The starting design is a 76-residue helical minibinder, set against a TerB family tellurite resistance protein from Tunicatimonas. It has no well-defined position on the target. All structures and effects here come from computation on the interface, not from experiment.

Target: MELLELFTGRKKKLARGHLKNLIEVAYSDGEFDSVEVDYLLSLAGRFNISEAELKNIKDNPDTIEYEPPTRDQQRFEHLYQLVNMMMIDGVIHDKEIDICKKYAQRLNLRPEFVDDMVEAIPESREKELPTDAVISRLLKLAQDRK

Starting binder: NLLSTAEVRREGRRILRKYGIDSEEGVDMVAEFVLEPGKSVKDLEKDIVDMANDHPQSATAHAFLADIMALVRAAR

In silico complex, binder last:
């Protein structure tokens, strides 16, 4: 039992770090929207992170170590989720863009990818594009600029 | 992959039994990790090192992870 937790524990540790970032972004103005809470709970549920544990992350952020993922696709997925959270009501402010750009740098991504995501998200929602397709397009765009 | 899913599961079961674990769920977890789509050998090696570093005082965890590392390298 304890050894098998190595596999779930690693995924959970990475998810806690990502959830910490999402909470910081969502709570940047001191309040949570119910849609943001639902989004956070949905992501937390994938890793058996309970609502009580999510509240603990929110209340004790300094106890959470952040490790960026090592794969480009995971880094883009994390950044996309951050930007998508900030745009959950369809509007994003310059302060929120700046916050997302700081998180892009923590993910070893260029901050200008946030601008690409801000541009892409409204169209992807209107056309109901799969998230995987949007991330693949953004990743290819990033590779072509090099 | 160099090893089939059945071969990876057989080796995963052998490794788990070495540590006293007789669990088909455990075999599923090992196989899922070793054969994870979209990850390279280098990605999996990094993950294993990170798991070991999360448990720096557990000799059993490090021994188990060394066996998992060997399986990753043999299967891929």
């Amino acid at each position: 039992m304890e050894l098998l937790e190595l596999f779930t524990g690693r995924k959970k540790k990475l998810a806690r770090g990502h959830l910490k970032n999402l909470i910081e972004v969502a709570y940047s103005d001191g309040e949570f929207d119910s849609v943001e809470v639902d989004y956070l709970l949905s992501l937390a549920g994938r890793f058996n992170i309970s609502e009580a544990e999510l509240k603990n992350i929110k209340d004790n952020p300094d106890t959470i170590e952040y490790e960026p993922p090592t794969r480009d696709q995971q880094r883009f997925e994390h950044l996309y989720q951050l930007v998508n959270m900030m745009m959950i009501d369809g509007v994003i402010h310059d302060k929120e863009i700046d916050i997302c750009k700081k998180y892009a740098q923590r993910l070893n991504l260029r901050p200008e990818f946030v601008d690409d995501m801000v541009e892409a998200i409204p169209e992807s929602r209107e056309k109901e594009l799969p998230t995987d397709a949007v991330i693949s397009r953004l990743l290819k765009l990033a590779q072509d600029r090099k | 992959n160099l090893l089939s899913t059945a071969e990876v599961r057989r080796e995963g079961r052998r490794i788990l039994r070495k540590y006293g674990i007789d669990s088909e769920e455990g075999v599923d977890m090992v196989a899922e990790f070793v054969l994870e789509p979209g990850k390279s050998v280098k990605d999996l090696e990094k993950d294993i090192v990170d798991m070991a570093n999360d448990h720096p005082q557990s000799a059993t965890a490090h021994a188990f992870l060394a066996d998992i590392m060997a399986l990753v390298r043999a299967a891929r």

## Positions 43 and 65

The first design, p.Asp43Glu+p.Leu65Phe, enlarges side chains in binder helices 3 and 4, neither with known contacts. Its predicted affinity declines relative to the start. The binder remains unplaced, so contacts offer no explanation.

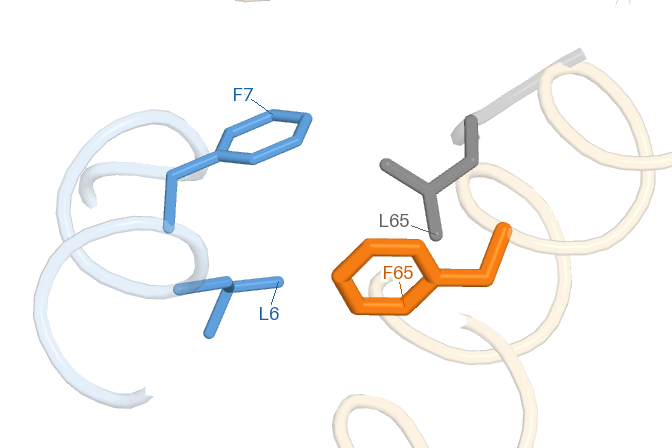
Binder p.Leu65Phe near target Leu6 and Phe7, with the old side chain gray, the new one orange and target residues blue. The close-ups each come from a single predicted structure, whose polar contacts are dashed; the discussion ignores those that don't recur across predictions.

## Positions 43 and 59

Next, p.Asp43Glu+p.Ala59Pro pairs the same glutamate with a proline in helix 4, again without contacts to go on. The modelled binder engages the target about as before and still has no settled position.

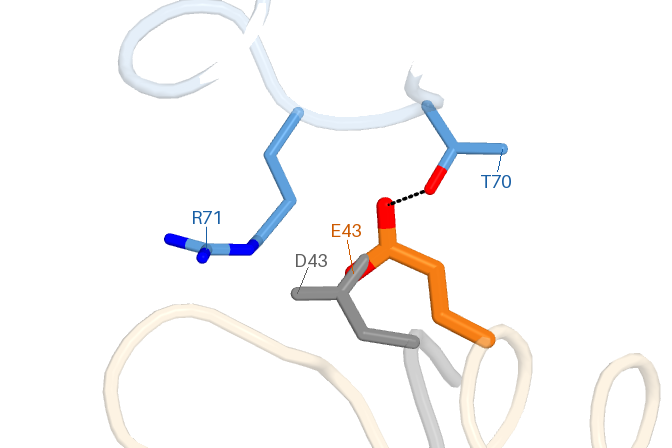
Binder p.Asp43Glu near target Thr70 and Arg71.

## Positions 39 and 47

Still on the unplaced start, p.Lys39Ala+p.Asp47Glu trims a loop lysine and lengthens an acid in helix 3. The pair is expected to improve binding and becomes the reference, the design to beat. The binder now docks, with Ala39 against target Arg71 and Glu47 against target Thr70. Losing a positive charge near an arginine could help, as could the longer acid, but the two edits cannot be separated.

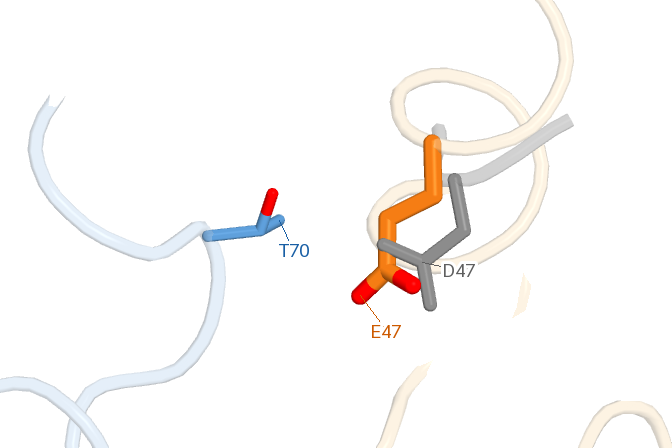
Binder p.Asp47Glu beside target Thr70.

## Positions 37 and 39

In p.Pro37Asp+p.Ala39Leu, the binder gives up a loop proline that grazes target Arg71 and Gln73, and the alanine resting on Arg71. In silico this looks like a downgrade. The docking becomes uncertain, perhaps because the loop loses rigidity or leucine crowds the arginine.

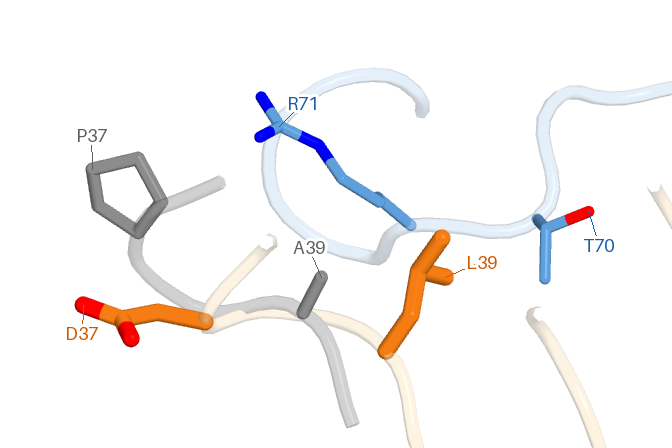
Binder p.Pro37Asp+p.Ala39Leu near target Thr70 and Arg71.

## Position 65

Binder Leu65 in helix 4 lies against target Leu6, and p.Leu65Ile moves its branch point. Computed affinity falls below the reference. Ile65 still meets Leu6, and binder Ile21 gains target Leu4, but binder His55 and Ala61 lose target Met1 and Leu6, respectively. Branching next to the backbone may disturb how this helix sits.

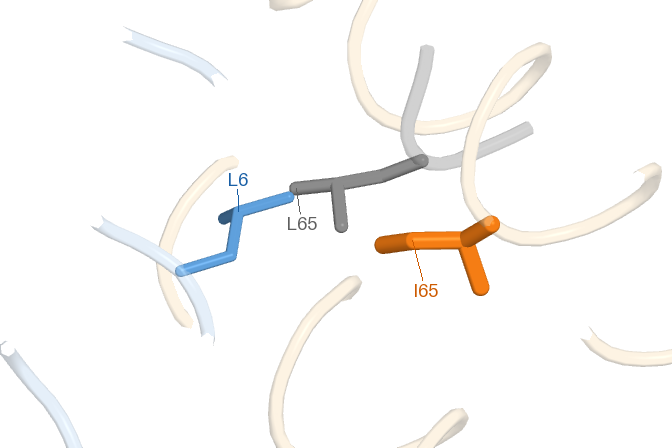
Binder p.Leu65Ile beside target Leu6.

## Position 38

The edit p.Gly38Asn adds a side chain where the binder loop just brushes target Arg71. The binder is predicted to bind more readily, and this becomes the reference. Asn38 lightly touches target Arg71 and Gln73, while binder Asp54 comes near the like-charged target Glu67. These contacts explain little, though asparagine may suit the loop's shape and polar surroundings.

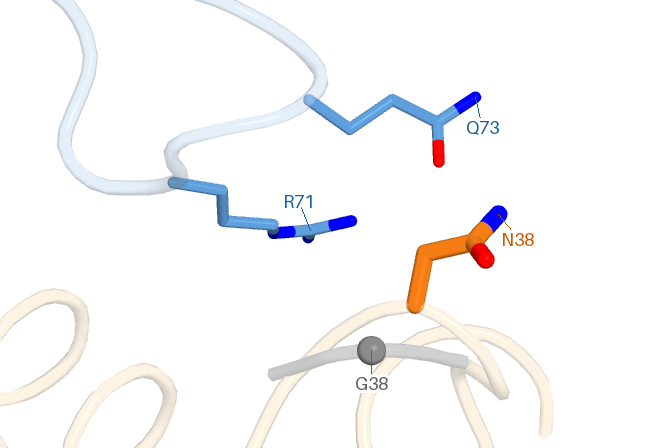
Binder p.Gly38Asn near target Arg71 and Gln73.

## Position 38 again

With p.Asn38Ala, the amide skimming target Arg71 and Gln73 is removed. This is expected to weaken binding, so Asn38 stays. Alanine makes the same faint contacts, suggesting that asparagine's polarity or backbone preferences matter more than simply having a side chain.

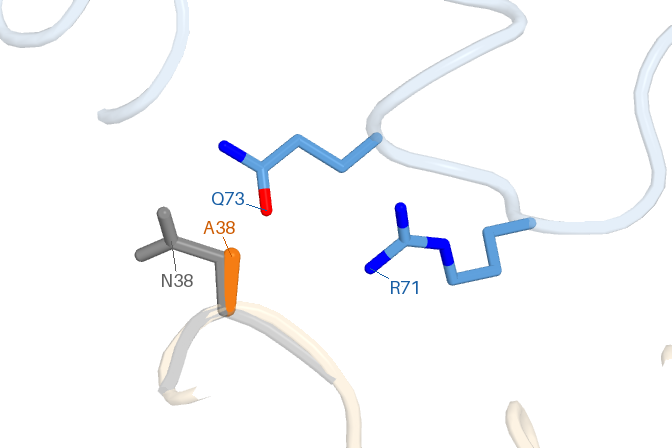
Binder p.Asn38Ala near target Arg71 and Gln73, with the old binder laid onto the new pose.

## Positions 19 and 64

Two binder aromatics change in p.Tyr19Phe+p.Phe64Leu: Tyr19 in helix 1 touches target Leu3, and Phe64 in helix 4 covers target Leu3, Leu6 and Phe7. Computationally it looks like a wash, and the reference stands. Both new residues touch only Leu3, and binder Met29 loses target Leu4. Binder Ile68 picks up Phe7, which may compensate.

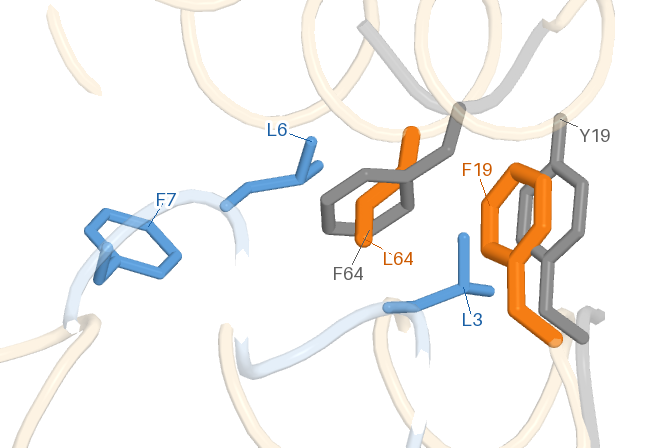
Binder p.Tyr19Phe+p.Phe64Leu with target Leu3, Leu6 and Phe7.

## Position 29

In binder helix 2, p.Met29Phe replaces a flexible side chain lying on target Leu4. Predicted affinity is on par with the reference, which is kept. The ring contacts target Thr8 instead, apparently an even trade.

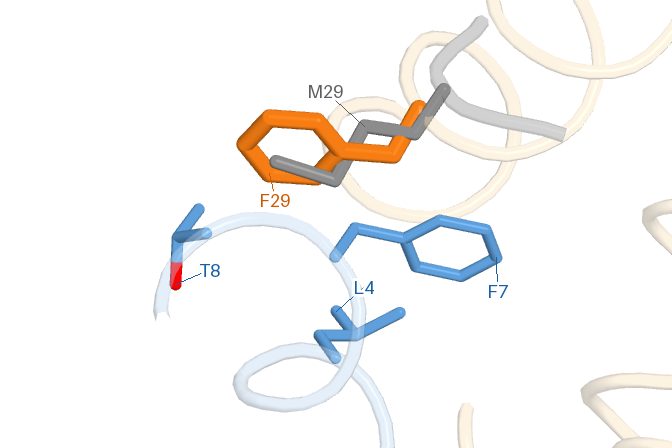
Binder p.Met29Phe near target Leu4, Phe7 and Thr8.

## Position 47

Binder Glu47 rests on target Thr70 and, in the current reference, forms a salt bridge with target Arg71. After p.Glu47Thr, the binder is predicted to bind far less readily. Threonine only grazes target Arg10 and Thr70, the bridge is gone, and binder Lys46 also loses Thr70. This position probably needs both reach and negative charge.

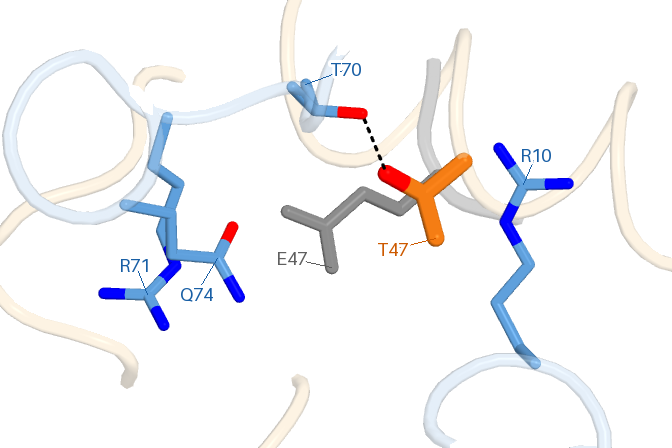
Binder p.Glu47Thr near target Arg10, Thr70 and Arg71.

## Position 19

The edit p.Tyr19Leu removes the binder ring lying on target Leu3. It is expected to weaken binding. Leucine keeps that contact, and binder Asp43 gains target Thr70, so the contacts give no clear cause. Since phenylalanine was tolerated in a paired edit, a broad aromatic face may be what counts.

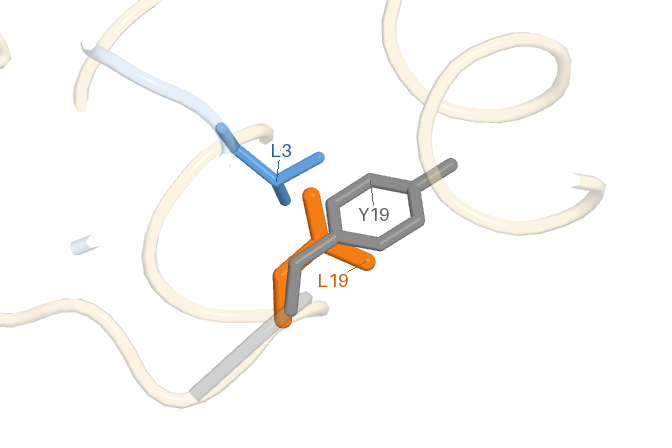
Binder p.Tyr19Leu beside target Leu3.

## Position 61

Binder Ala61 in helix 4 sits against target Leu6, and p.Ala61Leu adds bulk there. In silico this is a severe downgrade. The binder no longer docks reliably, most likely because there is no room for leucine.

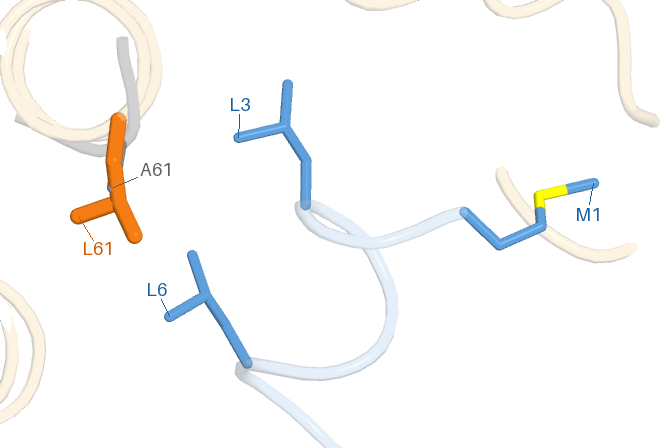
Binder p.Ala61Leu near target Met1, Leu3 and Leu6.

## Position 21

With p.Ile21Asn, a binder loop residue touching target Leu3 and Leu4 turns polar. Computed affinity improves, making this the reference. Asn21 only skims Leu4, and binder Thr60 loses Leu3, while binder Glu25 now lies against Leu4. Giving up hydrophobic contact is not an obvious gain, but asparagine may favor a turn that seats helix 2 better.

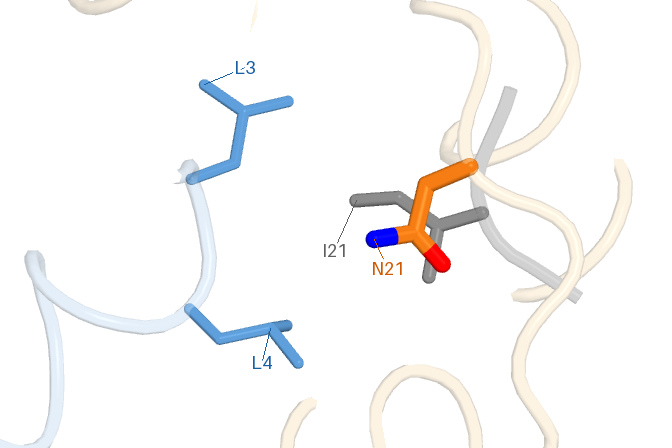
Binder p.Ile21Asn near target Leu3 and Leu4.

## Positions 39 and 65

The design p.Ala39Tyr+p.Leu65Tyr puts large rings where the binder meets target Arg71 and Leu6, respectively. It is predicted to bind much less readily, and no dependable docking remains. Crowding at either position is plausible, and neither tyrosine can be blamed alone.

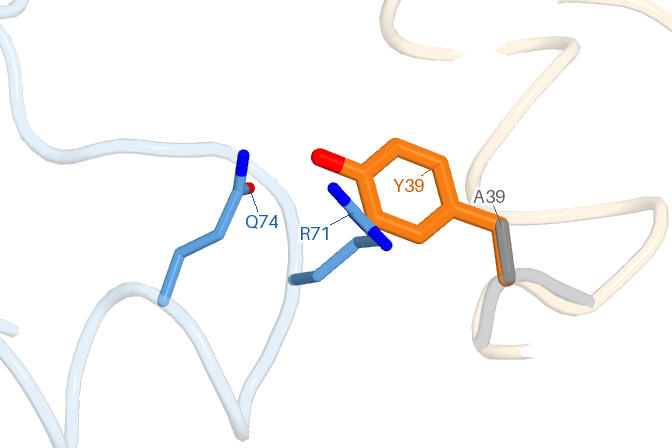
Binder p.Ala39Tyr near target Arg71 and Gln74, with the variant laid onto the earlier design's pose.

## Positions 38 and 47

In p.Asn38Gln+p.Glu47Tyr, the binder amide near target Arg71 and Gln73 is lengthened, and the acid contacting Thr70 and Arg71 is replaced. The pair is expected to weaken binding sharply. Gln38 gains a backbone hydrogen bond with Arg71 and a hydrogen bond to Gln73, while Tyr47 lies on target Arg10. Given the threonine result at 47, the missing salt bridge is the likelier cause, though Gln38 is untested alone.

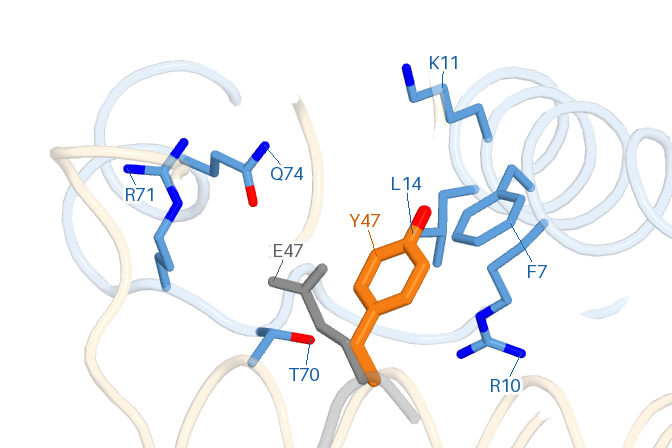
Binder p.Glu47Tyr near target Arg10, Thr70 and Arg71.

## Position 61 again

The edit p.Ala61Val makes a smaller addition to the binder alanine facing target Leu6. This too looks like a major downgrade in silico. Valine keeps Leu6, and binder Asn38 and Asp43 gain contacts with target Gln73 and Thr70. However, binder Glu25 leaves target Leu4, and binder Asp54 loses a salt bridge with target Arg10. Even modest bulk seems to shift the whole interface.

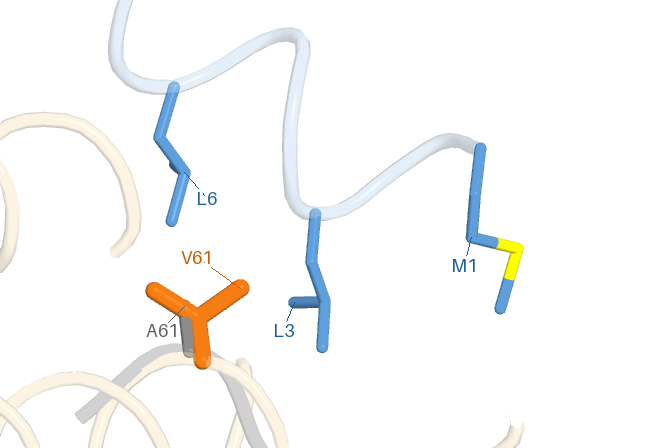
Binder p.Ala61Val near target Met1, Leu3 and Leu6.

## Position 43

Now p.Asp43Glu comes alone, lengthening a helix 3 acid that lies against target Arg71. Predicted affinity rises, and this becomes the reference. Glu43 keeps Arg71 and hydrogen bonds to the backbone of target Asp72, while binder Glu36 loses its packing against Arg71. The new bond apparently outweighs the nearness of Asp72's negative charge. Both earlier designs with this edit carried a second change and were undocked, which may have hidden its value.

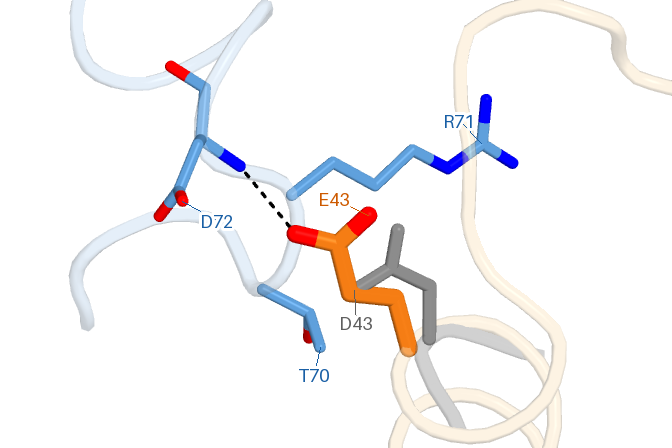
Binder p.Asp43Glu with target Thr70, Arg71 and Asp72.

## Position 74

The edit p.Ala74Glu changes a helix 4 residue with no lasting target contact. The modelled binder binds as before, and the reference stands. Glutamate makes no stable contact either, as fits a position away from the interface.

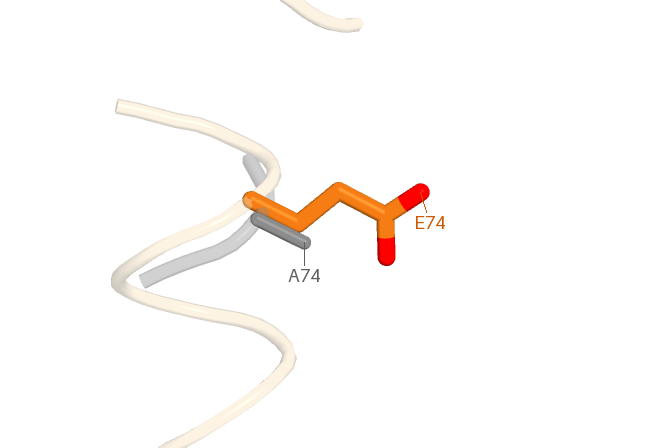
Binder p.Ala74Glu, with no target residue close enough to draw.

## The resulting binder

The best design overall is p.Ile21Asn+p.Gly38Asn+p.Asp43Glu+p.Lys39Ala+p.Asp47Glu. It is predicted to bind far better than the start, with a well-defined interface.

Final binder: NLLSTAEVRREGRRILRKYGNDSEEGVDMVAEFVLEPNASVKELEKEIVDMANDHPQSATAHAFLADIMALVRAAR

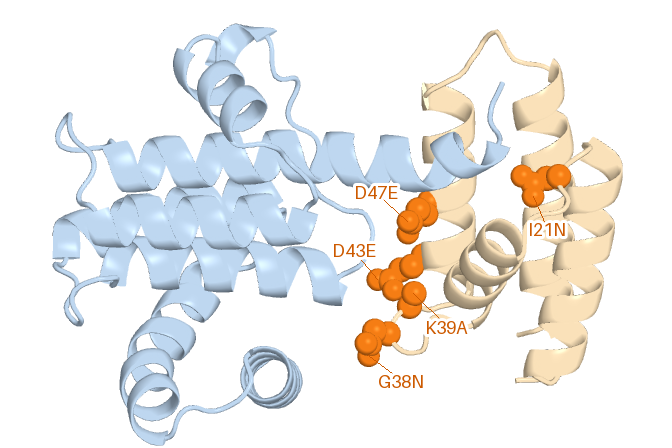
The final complex, with the target pale blue, the binder pale orange and side chains that differ from the start as orange spheres.

## What the target wants

The predictions favor a binder that covers two neighboring surfaces. One is the hydrophobic face of the target's N-terminal helix: Leu3, Leu4, Leu6 and Phe7. Binder Tyr19, Met29, Val30, Phe33, Met51, Ala61, Phe64 and Leu65 cover it, with Glu25 and His55 also making contact. Shape seems to matter more than added bulk. The models prefer alanine to valine or leucine at 61, leucine to isoleucine at 65, and an aromatic ring at 19, while 29 and 64 appear more forgiving.

The other surface is polar, built around target Arg10, Lys13, Thr70 and Arg71, and the predictions favor acids there. Binder Glu47 and Glu36 form salt bridges with Arg71, Asp50 and Asp54 with Arg10, and Asp54 also with Lys13, while Glu43 reaches the Asp72 backbone. Nearby target Glu67 and Asp72 carry like charges, which appear tolerable.

In the binder loops, the models favor asparagine at 21 and 38 and probably a small residue at 39, where larger ones were tried only in pairs. Above all, they argue against removing the acid at 47 or enlarging the side chain at 61.